Researcher: The target is a DUF4878 domain-containing protein from Bacillales, possibly just one domain: MKRLVTVLLGTIWLAGCGSSGPAVEELDRVPREVEEAIETEHSLQMIDNGTASYLVFRTYLSVKPEFETRGSTLIIDLKEAPPKSDQIKTHVYKVETDWKLDTIETRINGEPAPFAVITSI

The starting binder is a nanobody: QVQLQESGGGLVQAGGSLRLSCAASRSISSFSAMNWYRQPPGMQRELVATILNGGDTDYADSVKGRFTISRDRARNTVYLQMNSLKPEDTGVYYCNAYSPYGGVGLSEEYWGQGTQVTVSS

A model of the two together, with the target as the first chain:
Amino acid sequence: MKRLVTVLLGTIWLAGCGSSGPAVEELDRVPREVEEAIETEHSLQMIDNGTASYLVFRTYLSVKPEFETRGSTLIIDLKEAPPKSDQIKTHVYKVETDWKLDTIETRINGEPAPFAVITSI
Amino acid sequence: QVQLQESGGGLVQAGGSLRLSCAASRSISSFSAMNWYRQPPGMQRELVATILNGGDTDYADSVKGRFTISRDRARNTVYLQMNSLKPEDTGVYYCNAYSPYGGVGLSEEYWGQGTQVTVSS
């Protein structure tokens, strides 16, 4: 039903300050415990350390991530671009999940791409 | 399994042209990228040209302005038009199909057998 309603608006009003969709950041340096948990046979993996989720995507192609929040769902769309080298690069995106995410959904060029592996560390 | 079959190689004088073709046994739209690589005599294989599923292209600096990658989706074929050929363009040219996410979280990559291009001075 589309009667998401007066109560939600009131709640949003109170929580609207500084909110803060989750920040998504591509890391130049990956924390050691995250790096050790990467399973290189999989192209798309999620690693969760209790305070953040790390999206790991391994590809020869360049990647331009786009993200959007819909309610408590973060949508991460990995847009592929021409490669800059012939070597696989491991892209790691840190997602801070501290306030109101229920779900992270991943897409590649707009198409749903569920994680092959989800690891808690 | 996916088969890629190159054709169109041969011997050509410097300054001449060749058109390579790569016929794929699966829809070329099912891959993130279709690529042409080449391996010059005694050297490592190098990326020459890329066409992404969305149509974006990119080229090695050494071939920009002389080579054009294109495709015919209806015929499941990718082409490399090579103009103003030079002796340093000599090598085995390989078709490559790549997708970092193959639907179960594993990357997929396929290579053709290669076609010889020889450019005489």

How does it sit, numbering each chain sequentially?

Modeller: The structures, and every verdict on whether binding rises, falls or holds, are computed rather than measured. In CDR3, Tyr98 rests against the target's Tyr60 and Leu61, Pro100 against its Phe57, Thr59, Leu61 and Glu80, and Tyr101 against its Leu44, Ile108 and Ala113. The backbones of Pro100 and Gly105 hydrogen-bond to target Ser43. CDR2 covers the target's Ala81 to Pro83, and Ser32 in CDR1 hydrogen-bonds to target Glu80.

Researcher: What's the likely effect of Val104Gly with Leu106Val? In CDR3, Val104 grazes target Ala116, and Leu106 lies against target His42.

Modeller: Likely a gain in binding, so this candidate becomes the incumbent. Gly104 lightly touches the target's His42 and Ala116, and Val106 its Glu41 and His42. Smaller side chains may let the loop settle more easily, though neither change can be credited alone.

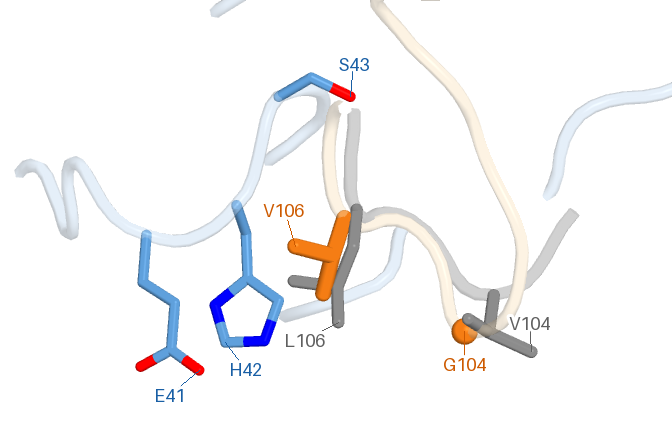
Leu106Val and Val104Gly near target Glu41, His42 and Ser43, with old side chains gray, new ones orange and target residues blue. The close-ups each come from a single predicted structure, whose polar contacts are dashed; the text goes by what most predictions agree on, which may be fewer bonds.

Researcher: I'm thinking about Asp56Glu with Gly105Arg. Asp56 in CDR2 has no steady contact, while Gly105 bonds through its backbone to target Ser43. Worth it?

Modeller: Probably not; binding is predicted to fall. No reliable pose emerges, so contacts can't explain it. Arginine may disturb the backbone bonds to target Ser43 in this setting.

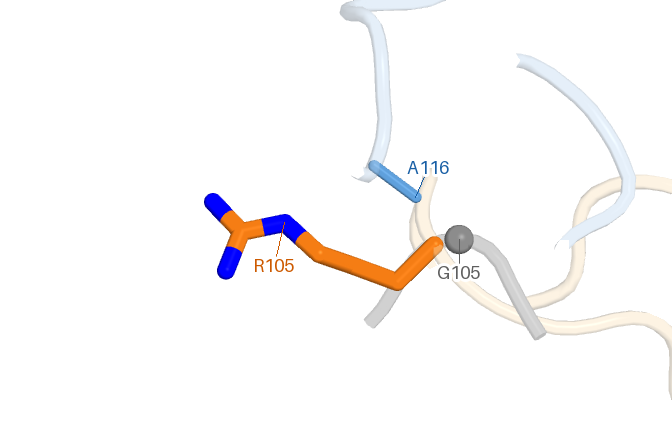
Gly105Arg beside target Ala116.

Researcher: Would a candidate with Asn35Leu and Asp58Ile outcompete the incumbent? Asn35 in CDR1 hydrogen-bonds to target Tyr60, and Asp58 in CDR2 leans on target Pro82.

Modeller: No, it is predicted to lose by a wide margin, and its placement is uncertain. Leucine's side chain cannot make asparagine's hydrogen bond, but either swap from polar to hydrophobic could be responsible.

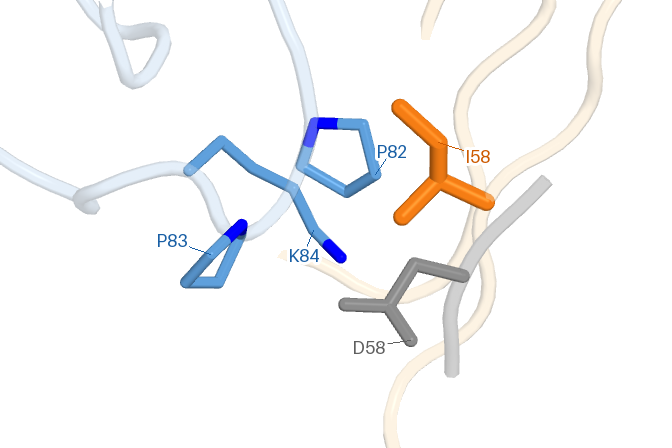
Asp58Ile with target Pro82, Pro83 and Lys84.

Researcher: What should I expect from Pro100His with Gly105Asn? Pro100 sits against the target's Phe57, Thr59, Leu61 and Glu80, and both old residues bond to target Ser43.

Modeller: A large predicted loss in binding, with no dependable pose. Proline restricts the backbone and offers a compact nonpolar ring, so a larger, polar histidine may fit this patch poorly. The asparagine could contribute too.

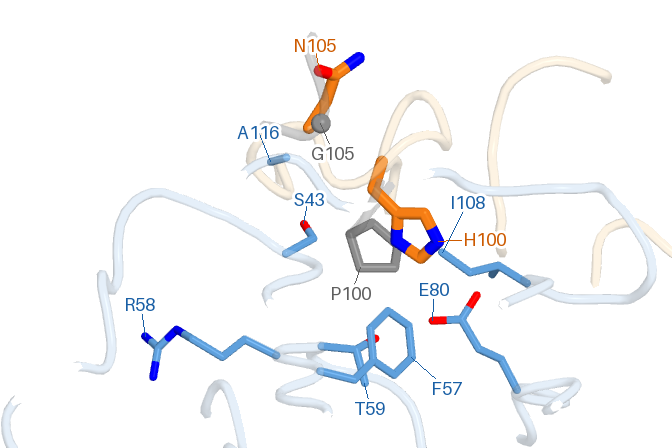
Pro100His and Gly105Asn among target Ser43, Phe57, Thr59 and Glu80.

Researcher: Are Ala33Tyr, Asp58Met and Gly105Asn worth making together? Ala33 in CDR1 contacts target Leu61, Asp58 meets target Pro82, and Gly105 bonds to target Ser43.

Modeller: Probably not; binding is predicted to fall sharply. The binder can't be placed with confidence. Tyrosine might crowd a space that suits alanine's methyl group, but the three effects can't be separated.

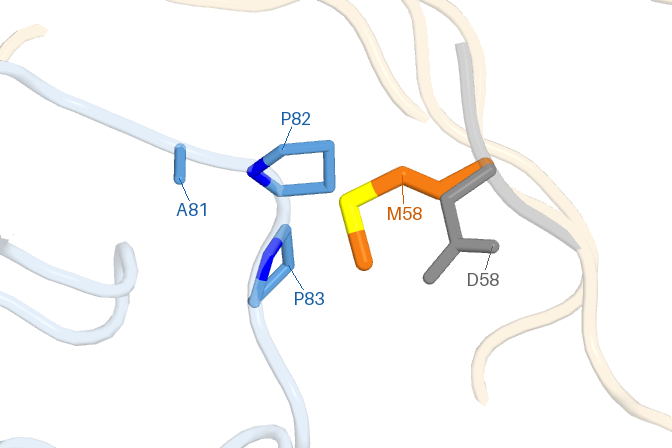
Asp58Met, laid onto the incumbent's pose, near target Ala81, Pro82 and Pro83.

Researcher: Would Tyr98Gly, Pro100Asp and Gly102Arg beat the incumbent? Tyr98 lies against the target's Tyr60 and Leu61 and bonds to that tyrosine's backbone. Pro100 covers the patch around target Phe57, and Gly102 has no steady partner.

Modeller: No, the candidate is expected to lose badly, and no trustworthy pose appears. Plausibly, glycine gives up the aromatic packing, while aspartate brings a negative charge close to target Glu80.

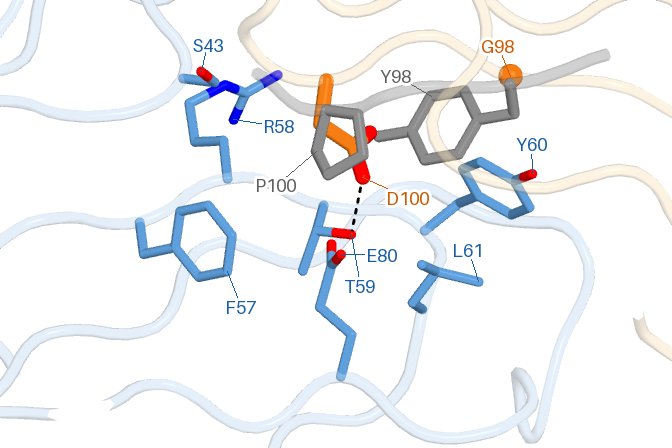
Pro100Asp and Tyr98Gly with target Phe57, Tyr60, Leu61 and Glu80.

Researcher: What's the likely effect of Tyr98Trp, Gly105Met and Val106Ile? The old residues meet, respectively, the target's Tyr60 and Leu61, its Ser43 and, faintly, its Glu41 and His42.

Modeller: Likely a large loss in binding. The new contacts are unresolved. All three changes add bulk, so crowding is possible, and tryptophan, though aromatic, lacks tyrosine's hydroxyl.

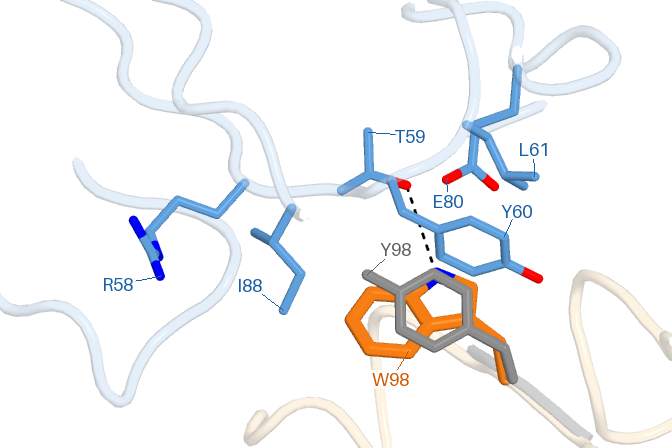
Tyr98Trp near target Thr59, Tyr60, Leu61 and Ile88.

Researcher: Consider Asp58Gly, Tyr98Arg and Tyr101Trp. Asp58 touches target Pro82, and Tyr98 the target's Tyr60 and Leu61. Tyr101 nestles against the target's Leu44, Ile108 and Ala113 and bonds to its Pro114 backbone. Worth it?

Modeller: Probably not; a steep fall in binding is predicted, without a credible pose. Both tyrosines combine ring packing with a hydrogen bond, which a flexible, charged arginine and a wider tryptophan may not reproduce.

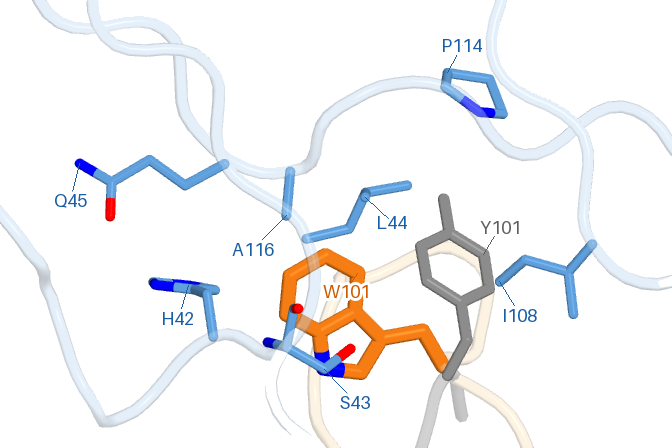
Tyr101Trp, laid onto the incumbent's pose, with target Leu44, Ile108 and Pro114.

Researcher: Would Gly104Val with Gly105Thr outcompete the incumbent? Gly104 brushes the target's His42 and Ala116, and Gly105 bonds to its Ser43.

Modeller: No, it is predicted to trail far behind, and its pose is unclear. Adjacent branched residues allow fewer backbone shapes than two glycines, which may strain this stretch of CDR3.

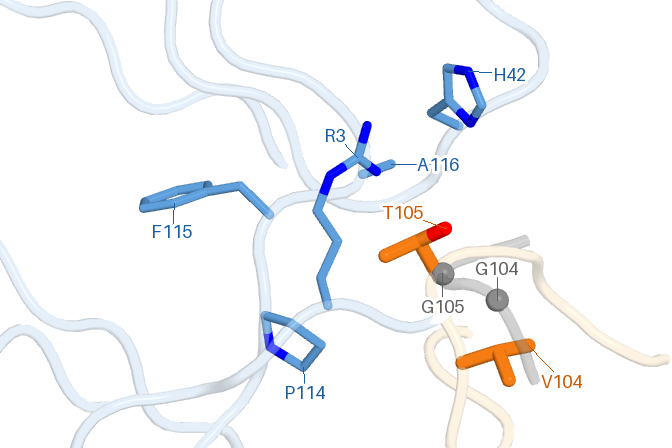
Gly105Thr and Gly104Val near target His42, Pro114, Phe115 and Ala116.

Researcher: What are Asp56Glu and Thr57Ile likely to do? In CDR2, Asp56 has no lasting contact, and Thr57 only skims target Pro82.

Modeller: A gain in binding is predicted, and both changes join the incumbent. Glu56 now rests on target Pro82, while Ile57 still only skims it. Glutamate's extra methylene may supply the reach, although isoleucine could also help. This suggests Asp56Glu was not the trouble in its earlier pairing with Gly105Arg.

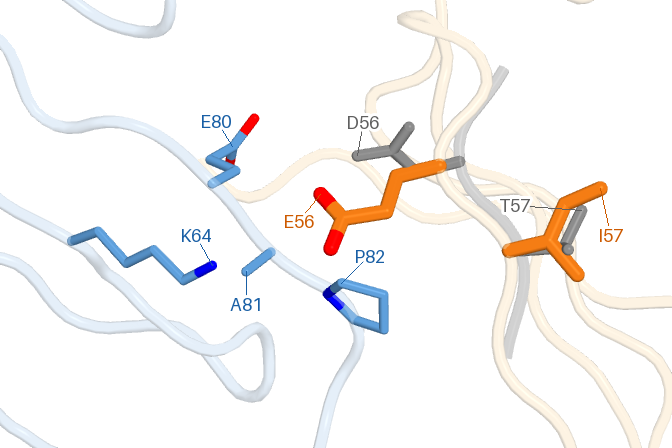
Asp56Glu and Thr57Ile with target Lys64, Glu80, Ala81 and Pro82.

Researcher: Is Ser107Ala with Glu109Gln worthwhile? In CDR3, Ser107 has no steady partner, and Glu109 grazes target Tyr60.

Modeller: Probably not; binding is predicted to drop a long way. Ala107 brushes target Ser43, Gln109 still grazes target Tyr60, and Tyr98 gains a hydrogen bond to target Thr59. Those contacts don't explain the loss, though removing the negative charge might matter.

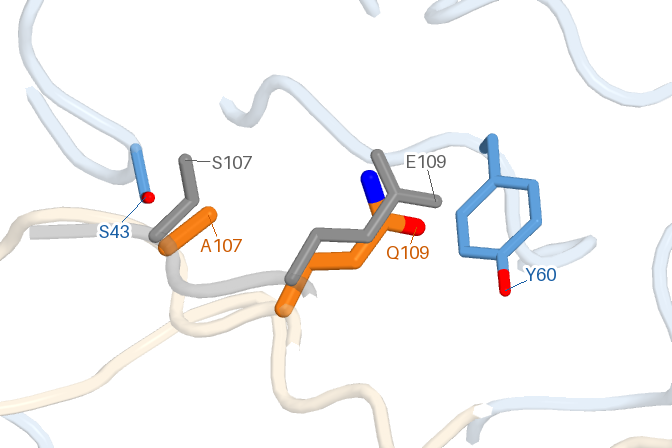
Glu109Gln and Ser107Ala beside target Ser43 and Tyr60.

Researcher: Would Glu56Asp with Gly105Thr beat the incumbent? Glu56 rests on target Pro82, and Gly105 has its backbone bonds to target Ser43.

Modeller: No, it is expected to lose. Yet Asp56 still meets target Pro82, and Thr105 keeps the bonds and adds packing against target Ala116. The contacts offer no clear reason, and they show that an added contact need not improve a design.

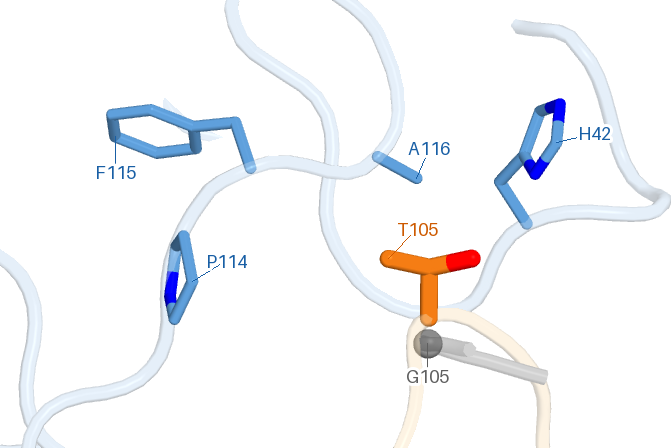
Gly105Thr with target His42, Pro114, Phe115 and Ala116.

Researcher: What's the likely effect of Leu52Phe with Val106Phe? Leu52 in CDR2 lies against the target's Ala81 and Pro82, and Val106 just reaches its Glu41 and His42.

Modeller: Likely a large loss in binding, with no reliable placement. Rigid aromatic rings may be too bulky for one or both sites.

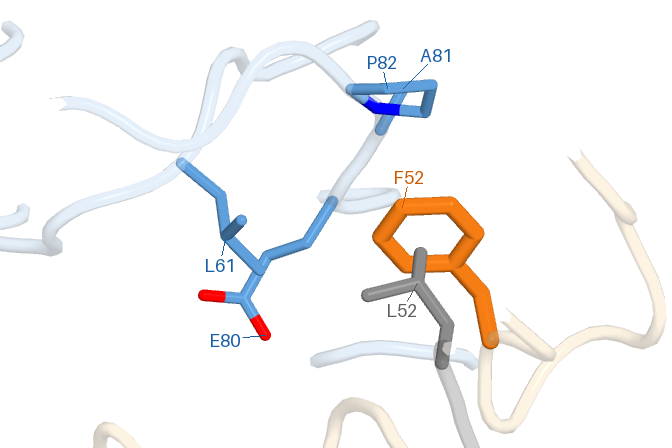
Leu52Phe near target Leu61, Glu80, Ala81 and Pro82.

Researcher: I'm thinking about Asn35His with Tyr98Ala. Both old residues hydrogen-bond to target Tyr60, and Tyr98 also presses against it and target Leu61. Worth it?

Modeller: Probably not; predicted binding falls heavily, and the pose is uncertain. Alanine cannot replace the ring's surface. Every candidate replacing Tyr98 has fared much worse, which suggests it matters, although each carries other changes.

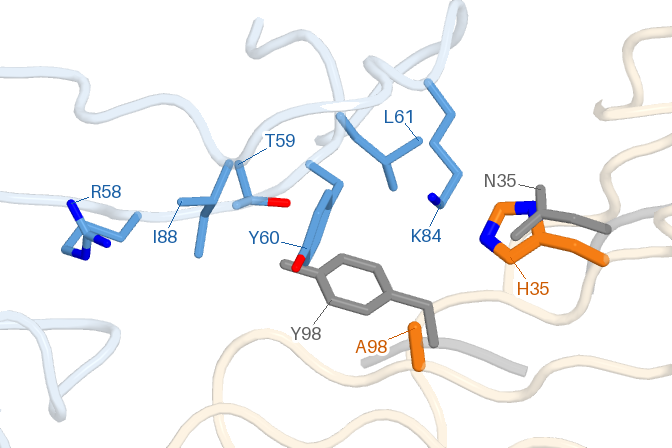
Tyr98Ala and Asn35His among target Thr59, Tyr60, Leu61 and Ile88.

Researcher: Would Ser32Leu, Gly105Arg and Ser107Ala outcompete the incumbent? Ser32 hydrogen-bonds to target Glu80, Gly105 to target Ser43, and Ser107 has no stable contact.

Modeller: Yes, it is predicted to, and all three are carried forward. Their own contacts are light: Leu32 with the target's Leu61 and Glu80, Arg105 with its Glu41 to Ser43, and Ala107 with its Tyr60. But the pose shifts. Asn35, Asn96 and Tyr98 lose hydrogen bonds to target Tyr60, while Tyr101 gains packing against target Ser43. In the framework, Tyr37 bonds to the backbone of target Ser85, and Arg45 forms a salt bridge with target Asp86.

That new arrangement may outweigh the lost bonds. Gly105Arg and Ser107Ala each appeared in a losing candidate, so the accompanying changes seem to matter.

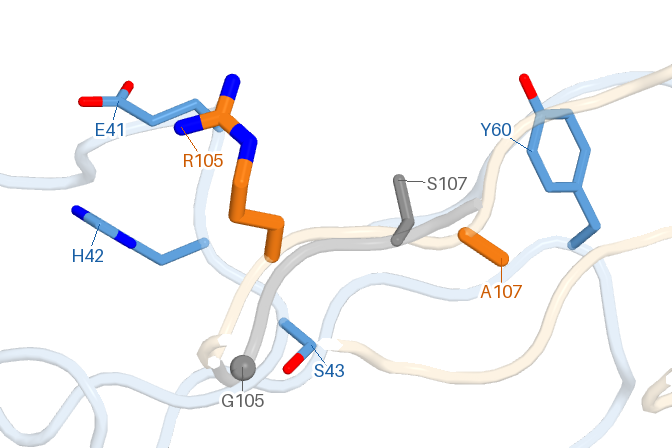
Gly105Arg and Ser107Ala with target Glu41, His42, Ser43 and Tyr60.

Researcher: What should I expect from Arg105Pro with Glu109Gln? Arg105 brushes the target's Glu41 to Ser43, and Glu109 now lies against target Tyr60.

Modeller: A large predicted loss in binding. Pro105 grazes the target's Glu41 and Ser43, and Gln109 stays against its Tyr60. Tyr98 picks up target Pro83, while Leu52 loses target Leu61. Proline may constrain the loop, but Glu109Gln now features in two large losses, again hinting that the charge matters.

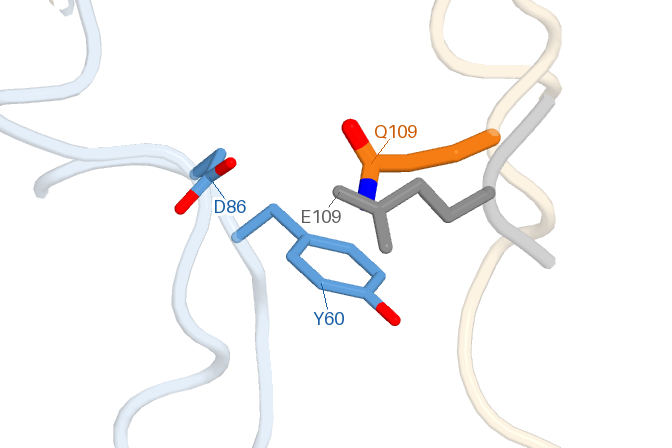
Glu109Gln near target Tyr60 and Asp86.

Researcher: Is Tyr101Asn with Ala107Gly worth it? Tyr101 now packs among the target's Ser43, Phe57, Glu80 and Ile108 and hydrogen-bonds to its Thr59 and Glu80. Ala107 skims target Tyr60.

Modeller: Probably not; much weaker binding is predicted. Asn101 keeps contact with target Phe57 and bonds to the target's Ser43 and Arg58 backbone, while Gly107 still skims its Tyr60. Leu32, Tyr98 and Gly104 gain contacts, but Leu52 loses its packing against target Leu61, and Val106 against target Glu41. Asparagine probably cannot fill the space that tyrosine spans, and glycine may loosen the loop.

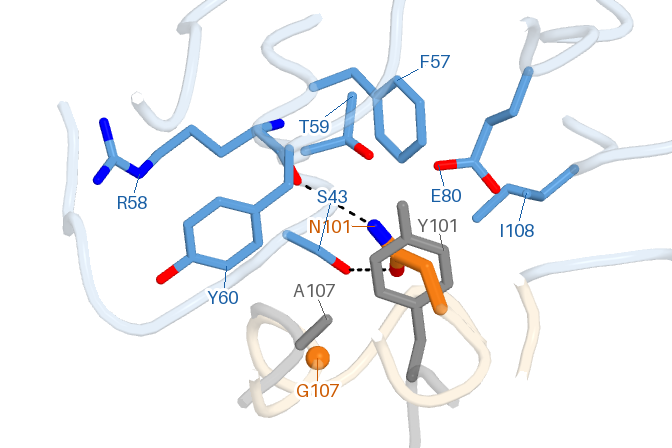
Tyr101Asn and Ala107Gly with target Ser43, Phe57, Arg58, Tyr60 and Glu80.

Researcher: Which design is best overall?

Modeller: The one carrying Ser32Leu, Asp56Glu, Thr57Ile, Val104Gly, Gly105Arg, Leu106Val and Ser107Ala. It is predicted to bind far better than the start, with moderate confidence in its interface: QVQLQESGGGLVQAGGSLRLSCAASRSISSFLAMNWYRQPPGMQRELVATILNGGEIDYADSVKGRFTISRDRARNTVYLQMNSLKPEDTGVYYCNAYSPYGGGRVAEEYWGQGTQVTVSS

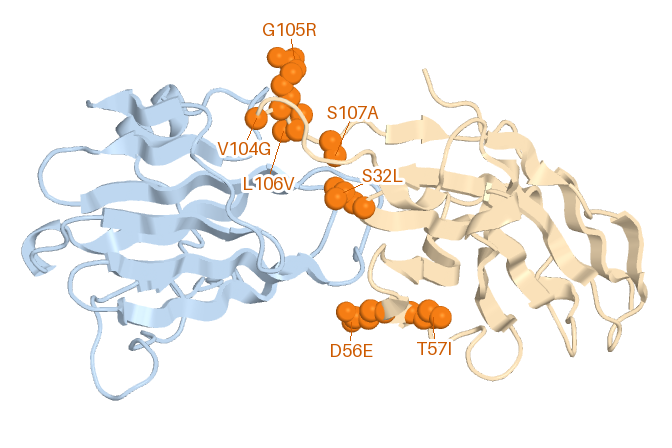
The whole final complex, with the target pale blue, the binder pale orange and side chains that differ from the start as orange spheres.

Researcher: So what does this target want from a binder?

Modeller: The predictions favor two tyrosines in CDR3: Tyr98 against the target's Tyr60 and Leu61, and Tyr101 packing near its Phe57 and Ile108 while bonding to its Thr59 and Glu80. They favor compact residues at binder positions 104 and 106, where glycine and valine pair backbone to backbone with the target's Ser43 and Glu41, and they favor keeping Glu109 against target Tyr60.

The target's Pro82 and Pro83 suit moderately sized side chains, supplied by the binder's Leu47, Thr50, Leu52, Glu56 and Asp58. The framework also takes part, with Tyr37, Trp111 and the positive Arg45 gathered around target Asp86.

The predictions argue against replacing either CDR3 tyrosine or Pro100, putting aromatic bulk at binder positions 52 and 106, or neutralizing Glu109, while the best residue at position 105 seems to depend on its neighbors and the pose. Every candidate combines changes, so these preferences for single positions remain inferences.